Fitting a minibinder to an excisionase-family DNA binding domain

A tyrosine stands out from a helix of the target, an excisionase-family DNA binding domain from Megamonas, and two helices of a 92-residue minibinder gather around its ring. Every structure and outcome described here is a computed prediction, and none has been measured.

The target sequence: MVINKTTLTIQDAQYILGSSAYSIYKLIHEGKLYAYKDAGGKMWKIPEQAILDYLNSLKVIYPQR

The starting binder: SEAERARRVEEAIGIVKKYKKSLMEEFEKHLADHKFDDAEETLREINALARDFYRENPGPKAERVYLEVRADVLEKMKINKAARAAWRANHQ

That tyrosine is the target's Tyr22, and the site continues past Tyr25 and His29 to a loop region carrying Lys37, Lys42 and Trp44. Each variant is made from the running best and compared with it. The starting binder holds that role at first, and mutations carry forward only when a variant takes it over.

Would tyrosine in place of the binder's Leu23, which rests against the target's Tyr25, be worth keeping? No, predicted binding declines. The variant has no reliable placement on the target, perhaps because a larger ring with a polar tip fits poorly where leucine sat.

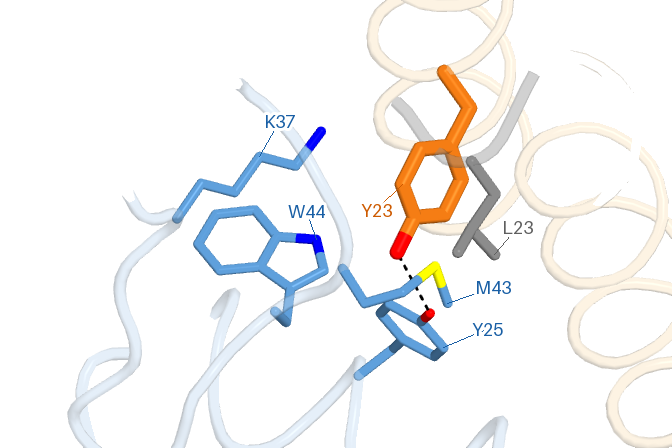
Tyrosine (orange) in place of the binder's Leu23 (gray), with the target's Tyr25, Lys37, Met43 and Trp44 in blue. Only one of the repeated predictions is pictured each time, with dashes for its possible hydrogen bonds; the discussion ignores those that don't recur across predictions.

Glu45, on the binder's second helix, lies against the target's Tyr25 and hydrogen bonds to it. Does tyrosine in its place weaken or strengthen the association? It weakens it greatly in the prediction. No dependable bound structure emerges, and the ring may simply be too bulky here.

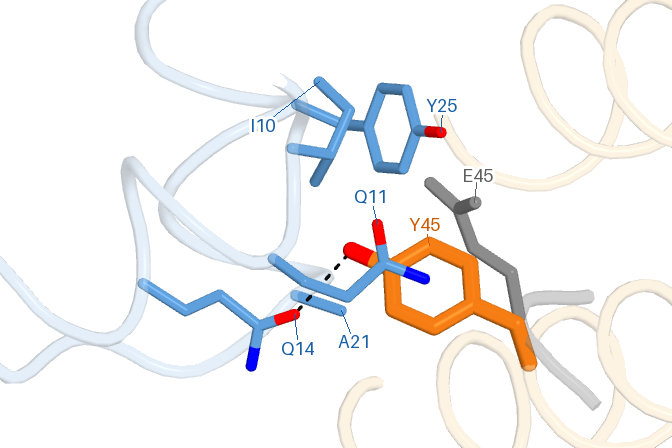
Tyrosine in place of Glu45, with the target's Gln11, Ala21 and Tyr25.

On the binder's first helix, Tyr19 touches the target's Tyr25, His29 and Trp44, while Ser22 hydrogen bonds to Lys37 and Trp44. Could phenylalanine in place of Tyr19, with asparagine in place of Ser22, cost some grip? No, the modelled grip stays about as before, and neither mutation is kept. Phe19 retains the ring's contacts and adds the target's Ile28, while Asn22 loses the hydrogen bonds. A gain may be offsetting a loss.

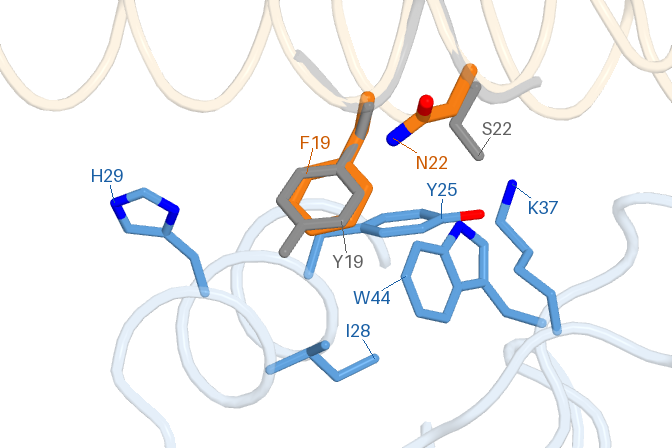
Phenylalanine in place of Tyr19 and asparagine in place of Ser22, with the target's Tyr25, Ile28, His29, Lys37 and Trp44.

The binder's Ile15 nestles among the target's Tyr22, Lys26 and His29, and its Glu56 hydrogen bonds to the target's Ser20. What would happen with glutamine in place of Ile15 and threonine in place of Glu56? Binding would be expected to weaken sharply. The new contacts are uncertain. Glutamine makes a hydrophobic contact polar and threonine has less reach than glutamate, so either could be responsible.

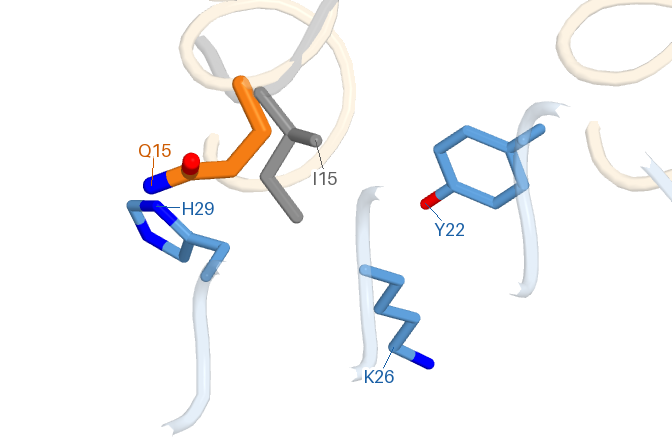
Glutamine in place of Ile15, overlaid on the earlier pose, with the target's Tyr22, Lys26 and His29.

Just past Glu56 and its bond to the target's Ser20, the binder's loop residue Asn57 grazes the target's Tyr22. Does tryptophan in place of Glu56, with tyrosine in place of Asn57, hurt binding? Yes, predicted binding suffers badly. With no convincing complex to inspect, a lost hydrogen bond and crowding by the new rings are only plausible causes.

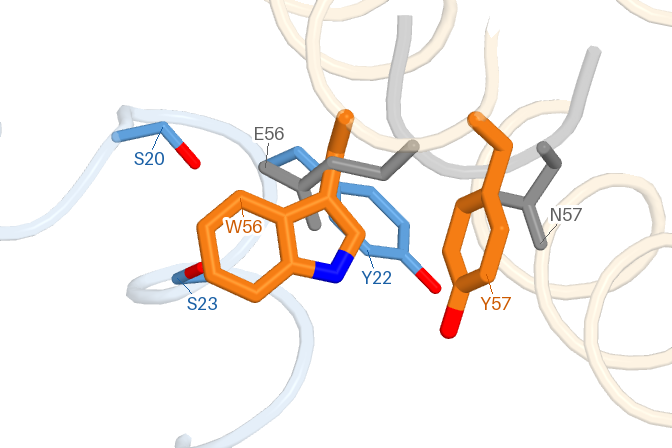
Tryptophan in place of Glu56 and tyrosine in place of Asn57, with the target's Ser20, Tyr22 and Ser23.

The binder's Leu23 and Leu49 both meet the target's Tyr25, and Leu49 also reaches Tyr22. Would tryptophan in place of Leu23 and isoleucine in place of Leu49 be worth adopting? No, computed binding falls steeply, and the binder's position becomes unclear. Both mutations reshape the surface facing these tyrosines, which suggests that being hydrophobic is not enough.

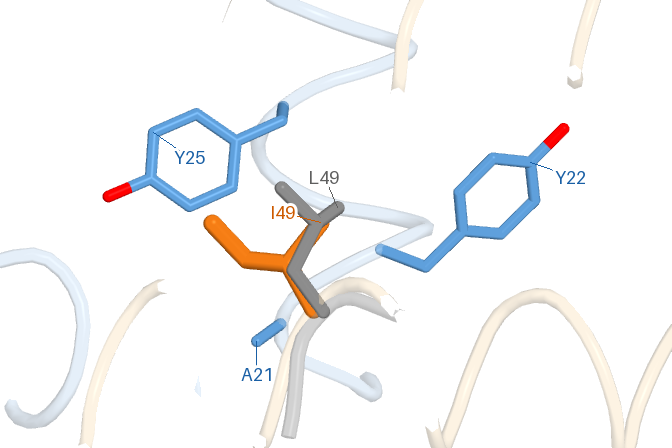
Isoleucine in place of Leu49, with the target's Ala21, Tyr22 and Tyr25.

The binder's Asp33 forms a salt bridge with the target's Lys42, while its Glu45 bonds to the target's Tyr25. Does threonine in place of Asp33, with tyrosine in place of Glu45, weaken or strengthen the association? It is predicted to weaken it greatly, leaving no trustworthy arrangement. The tyrosine was very damaging alone, so this says little about the salt bridge.

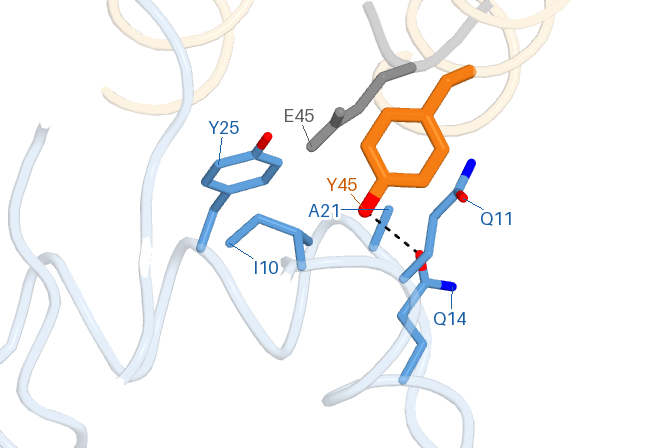
Tyrosine in place of Glu45, with the target's Ile10, Gln11, Gln14, Ala21 and Tyr25.

The binder's Glu26 lies along the target's Lys42 and Met43. Its Asp52 touches the target's Ser20 and Tyr22 and hydrogen bonds to the backbone of Ala21. Could tryptophan in place of Glu26 and leucine in place of Asp52 cost some grip? Yes, the modelled grip loosens severely, and no clear binding mode remains. Leucine's side chain cannot make that hydrogen bond, and tryptophan removes a negative charge near lysines. Either might explain the loss.

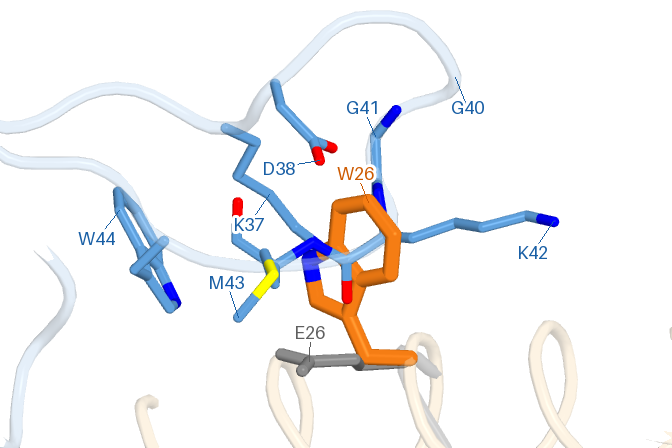
Tryptophan in place of Glu26, overlaid on the earlier pose, with the target's Lys37, Lys42, Met43 and Trp44.

Suppose the binder had arginine in place of Ile15, its first-helix contact with the target's Tyr22, Lys26 and His29. What would happen? Predicted binding would be far weaker. The complex is too uncertain to read, but a positive charge beside Lys26 seems a poor exchange for compact hydrophobic packing.

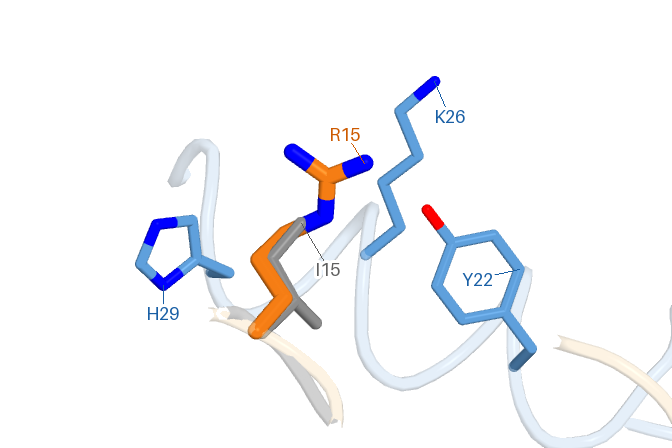
Arginine in place of Ile15, overlaid on the earlier pose, with the target's Tyr22, Lys26 and His29.

Does tyrosine in place of Ile15, facing those same target residues, hurt binding? Yes, it hurts computed binding a great deal, again without a settled pose. Since an uncharged ring also fares badly, size and shape probably matter here.

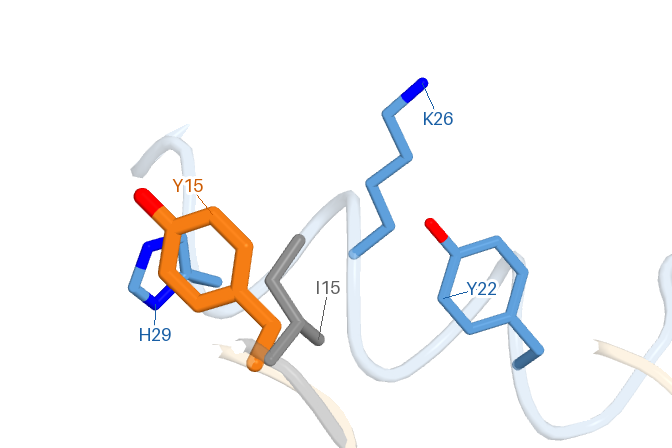
Tyrosine in place of Ile15, overlaid on the earlier pose, with the target's Tyr22, Lys26 and His29.

The binder's Ser22 bonds to the target's Lys37 and Trp44, and its Phe53 leans on the target's Tyr22. Would arginine in place of Ser22 and valine in place of Phe53 be worth keeping? No, predicted binding drops a long way, and the new contacts cannot be assigned. Arginine could repel Lys37, while valine offers Tyr22 less surface, but their effects are not separated.

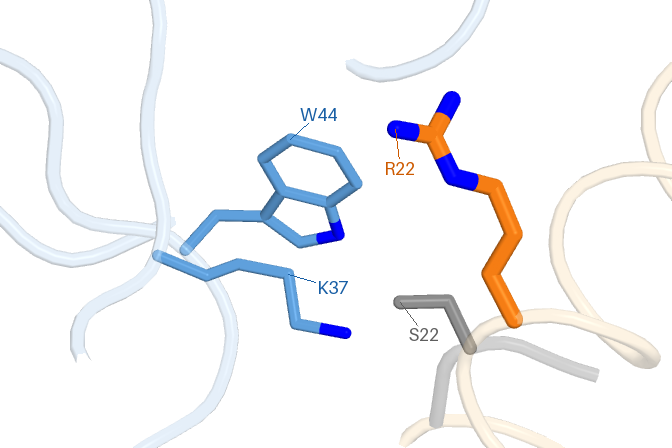
Arginine in place of Ser22, with the target's Lys37 and Trp44.

Does aspartate in place of Glu26, which lies against the target's Lys42 and Met43, weaken or strengthen the association? It strengthens it greatly in the prediction, and this variant becomes the running best. Asp26 gives up Met43, stays against Lys42 and forms a salt bridge with the target's Lys37. The binder's Tyr19 also gains contact with the target's Ile28. The charge is unchanged, so the likely advantage is geometric: a side chain one carbon shorter holds its carboxylate where Lys37 can meet it.

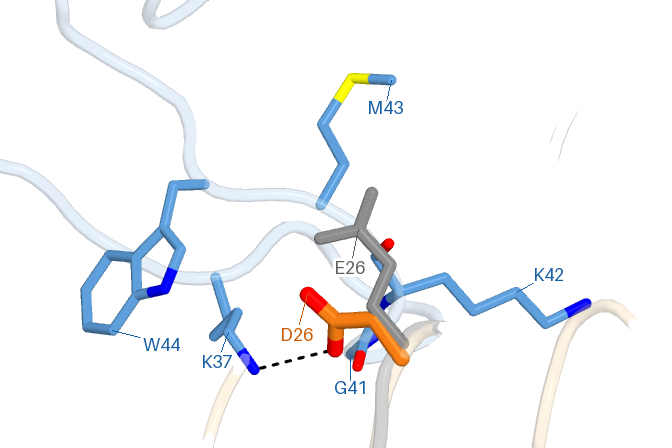
Aspartate in place of Glu26, with the target's Lys37, Lys42 and Met43.

Could alanine in place of Ser22, the binder's hydrogen bond partner for the target's Lys37 and Trp44, cost some grip? Yes, the predicted grip loosens. Ala22 only brushes Lys37, and the binder's Tyr19 slips away from the target's Ile28. Alanine is serine without the hydroxyl, so that group's bonds appear to be useful.

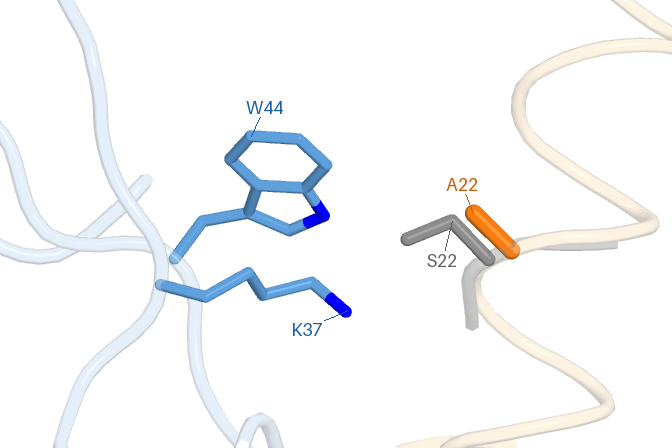
Alanine in place of Ser22, with the target's Lys37 and Trp44.

Suppose phenylalanine stood in place of the binder's Val16, which sits against the target's Tyr22. What would happen? Computed binding changes little, so valine stays. The ring only skims Tyr22, and the binder's Ala12 and Glu45 lose touch with the target's Tyr22 and Ile10, respectively. The binder's Glu11 is also no longer close to the target's like-charged Glu30, which may compensate.

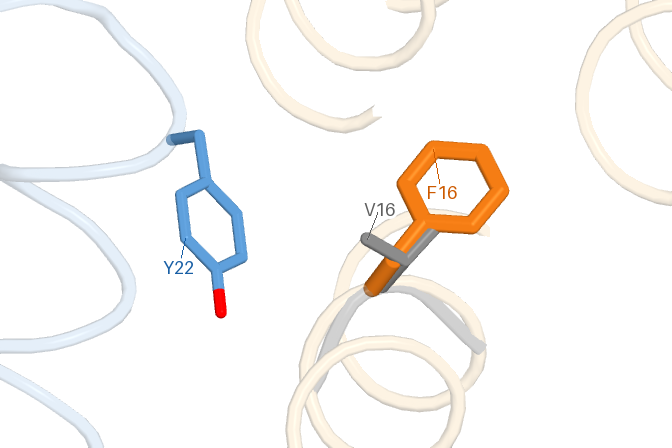
Phenylalanine in place of Val16, with the target's Tyr22.

The binder's Tyr19 now touches the target's Tyr25, Ile28, His29 and Trp44, while its loop residue Lys35 has no steady partner. Does phenylalanine in place of Tyr19, with glutamate in place of Lys35, hurt binding? No, it helps predicted binding, and both mutations enter the running best. Phe19 keeps the same neighbours, and Glu35 forms a salt bridge with the target's Lys42. Elsewhere, the binder's Ser22 gains a backbone hydrogen bond to the target's Lys37, while its Glu45 loses its hold on the target's Ile10 and Tyr25. The new charge pair is an appealing explanation, though neither mutation is tested alone.

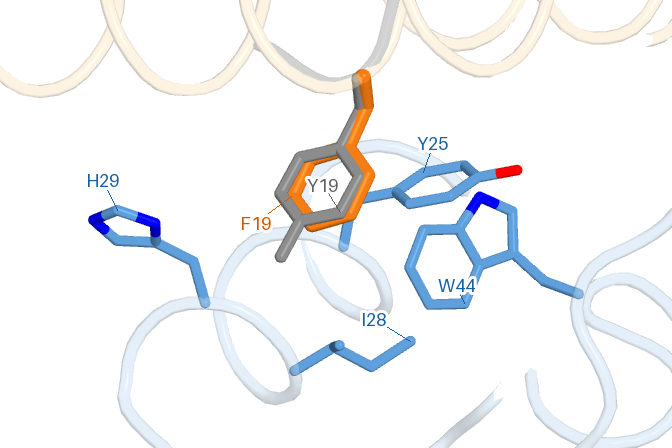
Phenylalanine in place of Tyr19, with the target's Tyr25, Ile28, His29 and Trp44.

Would leucine in place of Phe19, amid the target's Tyr25, Ile28, His29 and Trp44, be worth adopting? No, modelled binding declines drastically, with no credible docked structure. Tyrosine and phenylalanine both work here, so this patch probably needs the breadth of an aromatic ring.

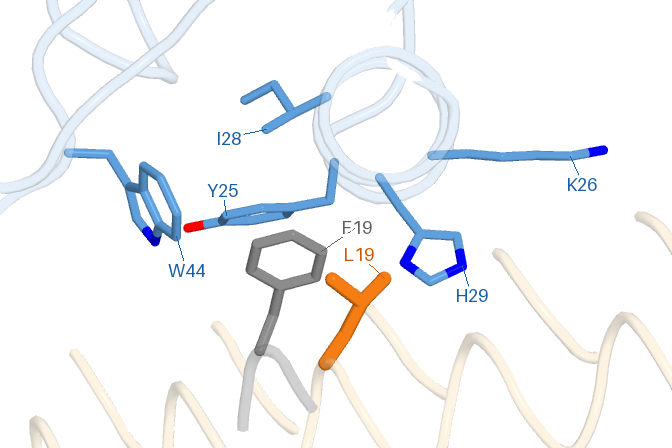
Leucine in place of Phe19, with the target's Tyr25, Ile28, His29 and Trp44.

Does arginine in place of Glu35, a salt bridge partner of the target's Lys42, weaken or strengthen the association? It weakens the predicted association. Arg35 puts a positive charge near Lys42, and trading attraction for repulsion is the likely cause. The binder's Glu45 regains its contacts with the target's Ile10 and Tyr25, but that does not make up the difference.

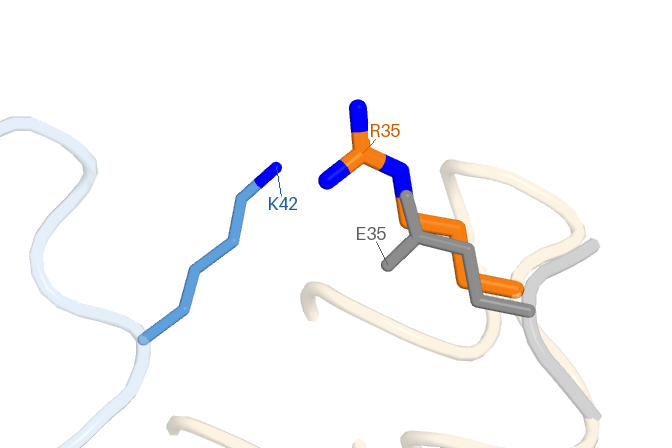
Arginine in place of Glu35, with the target's Lys42.

The binder's Glu45 now only grazes the target's Gln11 and Tyr25, while its Phe53 still presses on Tyr22. Could aspartate in place of Glu45 and isoleucine in place of Phe53 cost some grip? Yes, the computed grip is far looser. Asp45 just brushes Gln11, and Ile53 still meets Tyr22. However, the binder's Val16, Leu23 and Glu56 lose their respective contacts with the target's Tyr22, Tyr25 and Ser23, suggesting that one or both mutations shift how the helices sit.

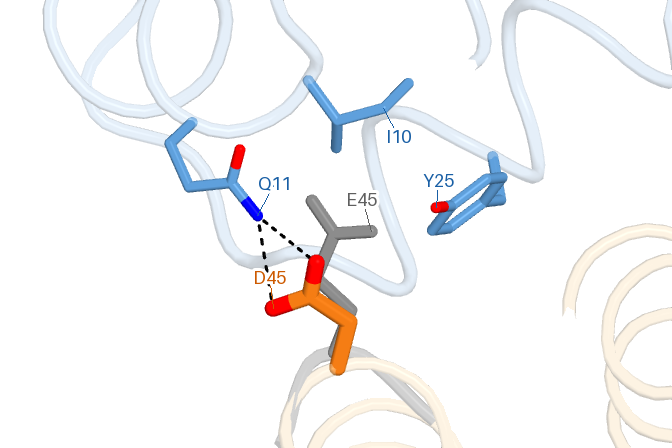
Aspartate in place of Glu45, with the target's Ile10, Gln11 and Tyr25.

Suppose the binder had serine in place of Asp26, which pairs with the target's Lys37 and touches Lys42. What would happen? Little change in binding is predicted, so aspartate stays. Ser26 hydrogen bonds to the target's Lys37 and to the backbone of Gly41 and Lys42, while the binder's Lys29 and His30 lose their bonds to that backbone. A short polar side chain may matter more here than the charge itself.

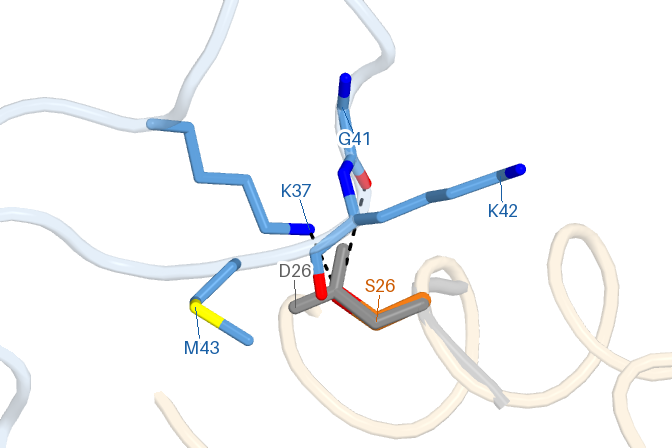
Serine in place of Asp26, with the target's Lys37, Gly41, Lys42 and Met43.

The best design overall carries phenylalanine in place of Tyr19, aspartate in place of Glu26 and glutamate in place of Lys35. It is predicted to bind far better than the start, through a confidently modelled interface.

Its sequence: SEAERARRVEEAIGIVKKFKKSLMEDFEKHLADHEFDDAEETLREINALARDFYRENPGPKAERVYLEVRADVLEKMKINKAARAAWRANHQ

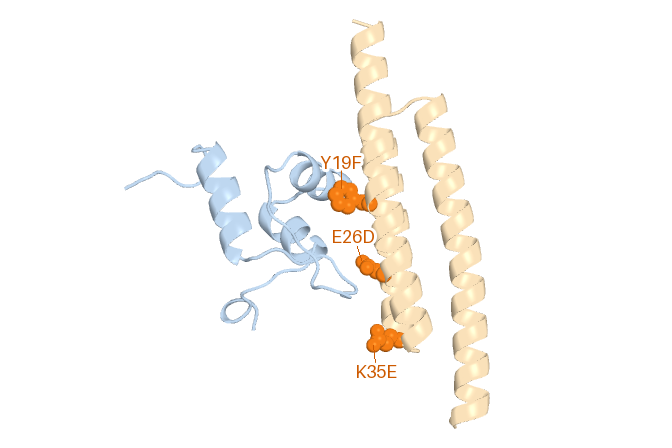
The whole final complex, with the target in pale blue, the binder in pale orange and the side chains that differ from the start as orange spheres.

Against this target, the predictions favor a closely fitted hydrophobic center. The binder's Ile15, Leu23, Leu49 and Phe53 cover the target's Tyr22 and Tyr25, and an aromatic ring at binder position 19 spans the target's Tyr25, Ile28, His29 and Trp44. At one edge, the binder's Asp52 and Glu56 supply hydrogen bonds around the target's Ser20. The case for binder positions 49, 52, 53 and 56 is less direct, since they change only in paired mutations.

Toward the target's Lys37 and Lys42, the predictions favor small polar groups and negative charge: serine at binder position 22, aspartate or serine at 26, and acidic side chains at 33 and 35, with better evidence for 35. They disfavor a bulky or positive replacement for Ile15, large rings at 23 or 45, the loss of the ring at 19 or the hydroxyl at 22, and a positive charge at 35 facing the target's Lys42.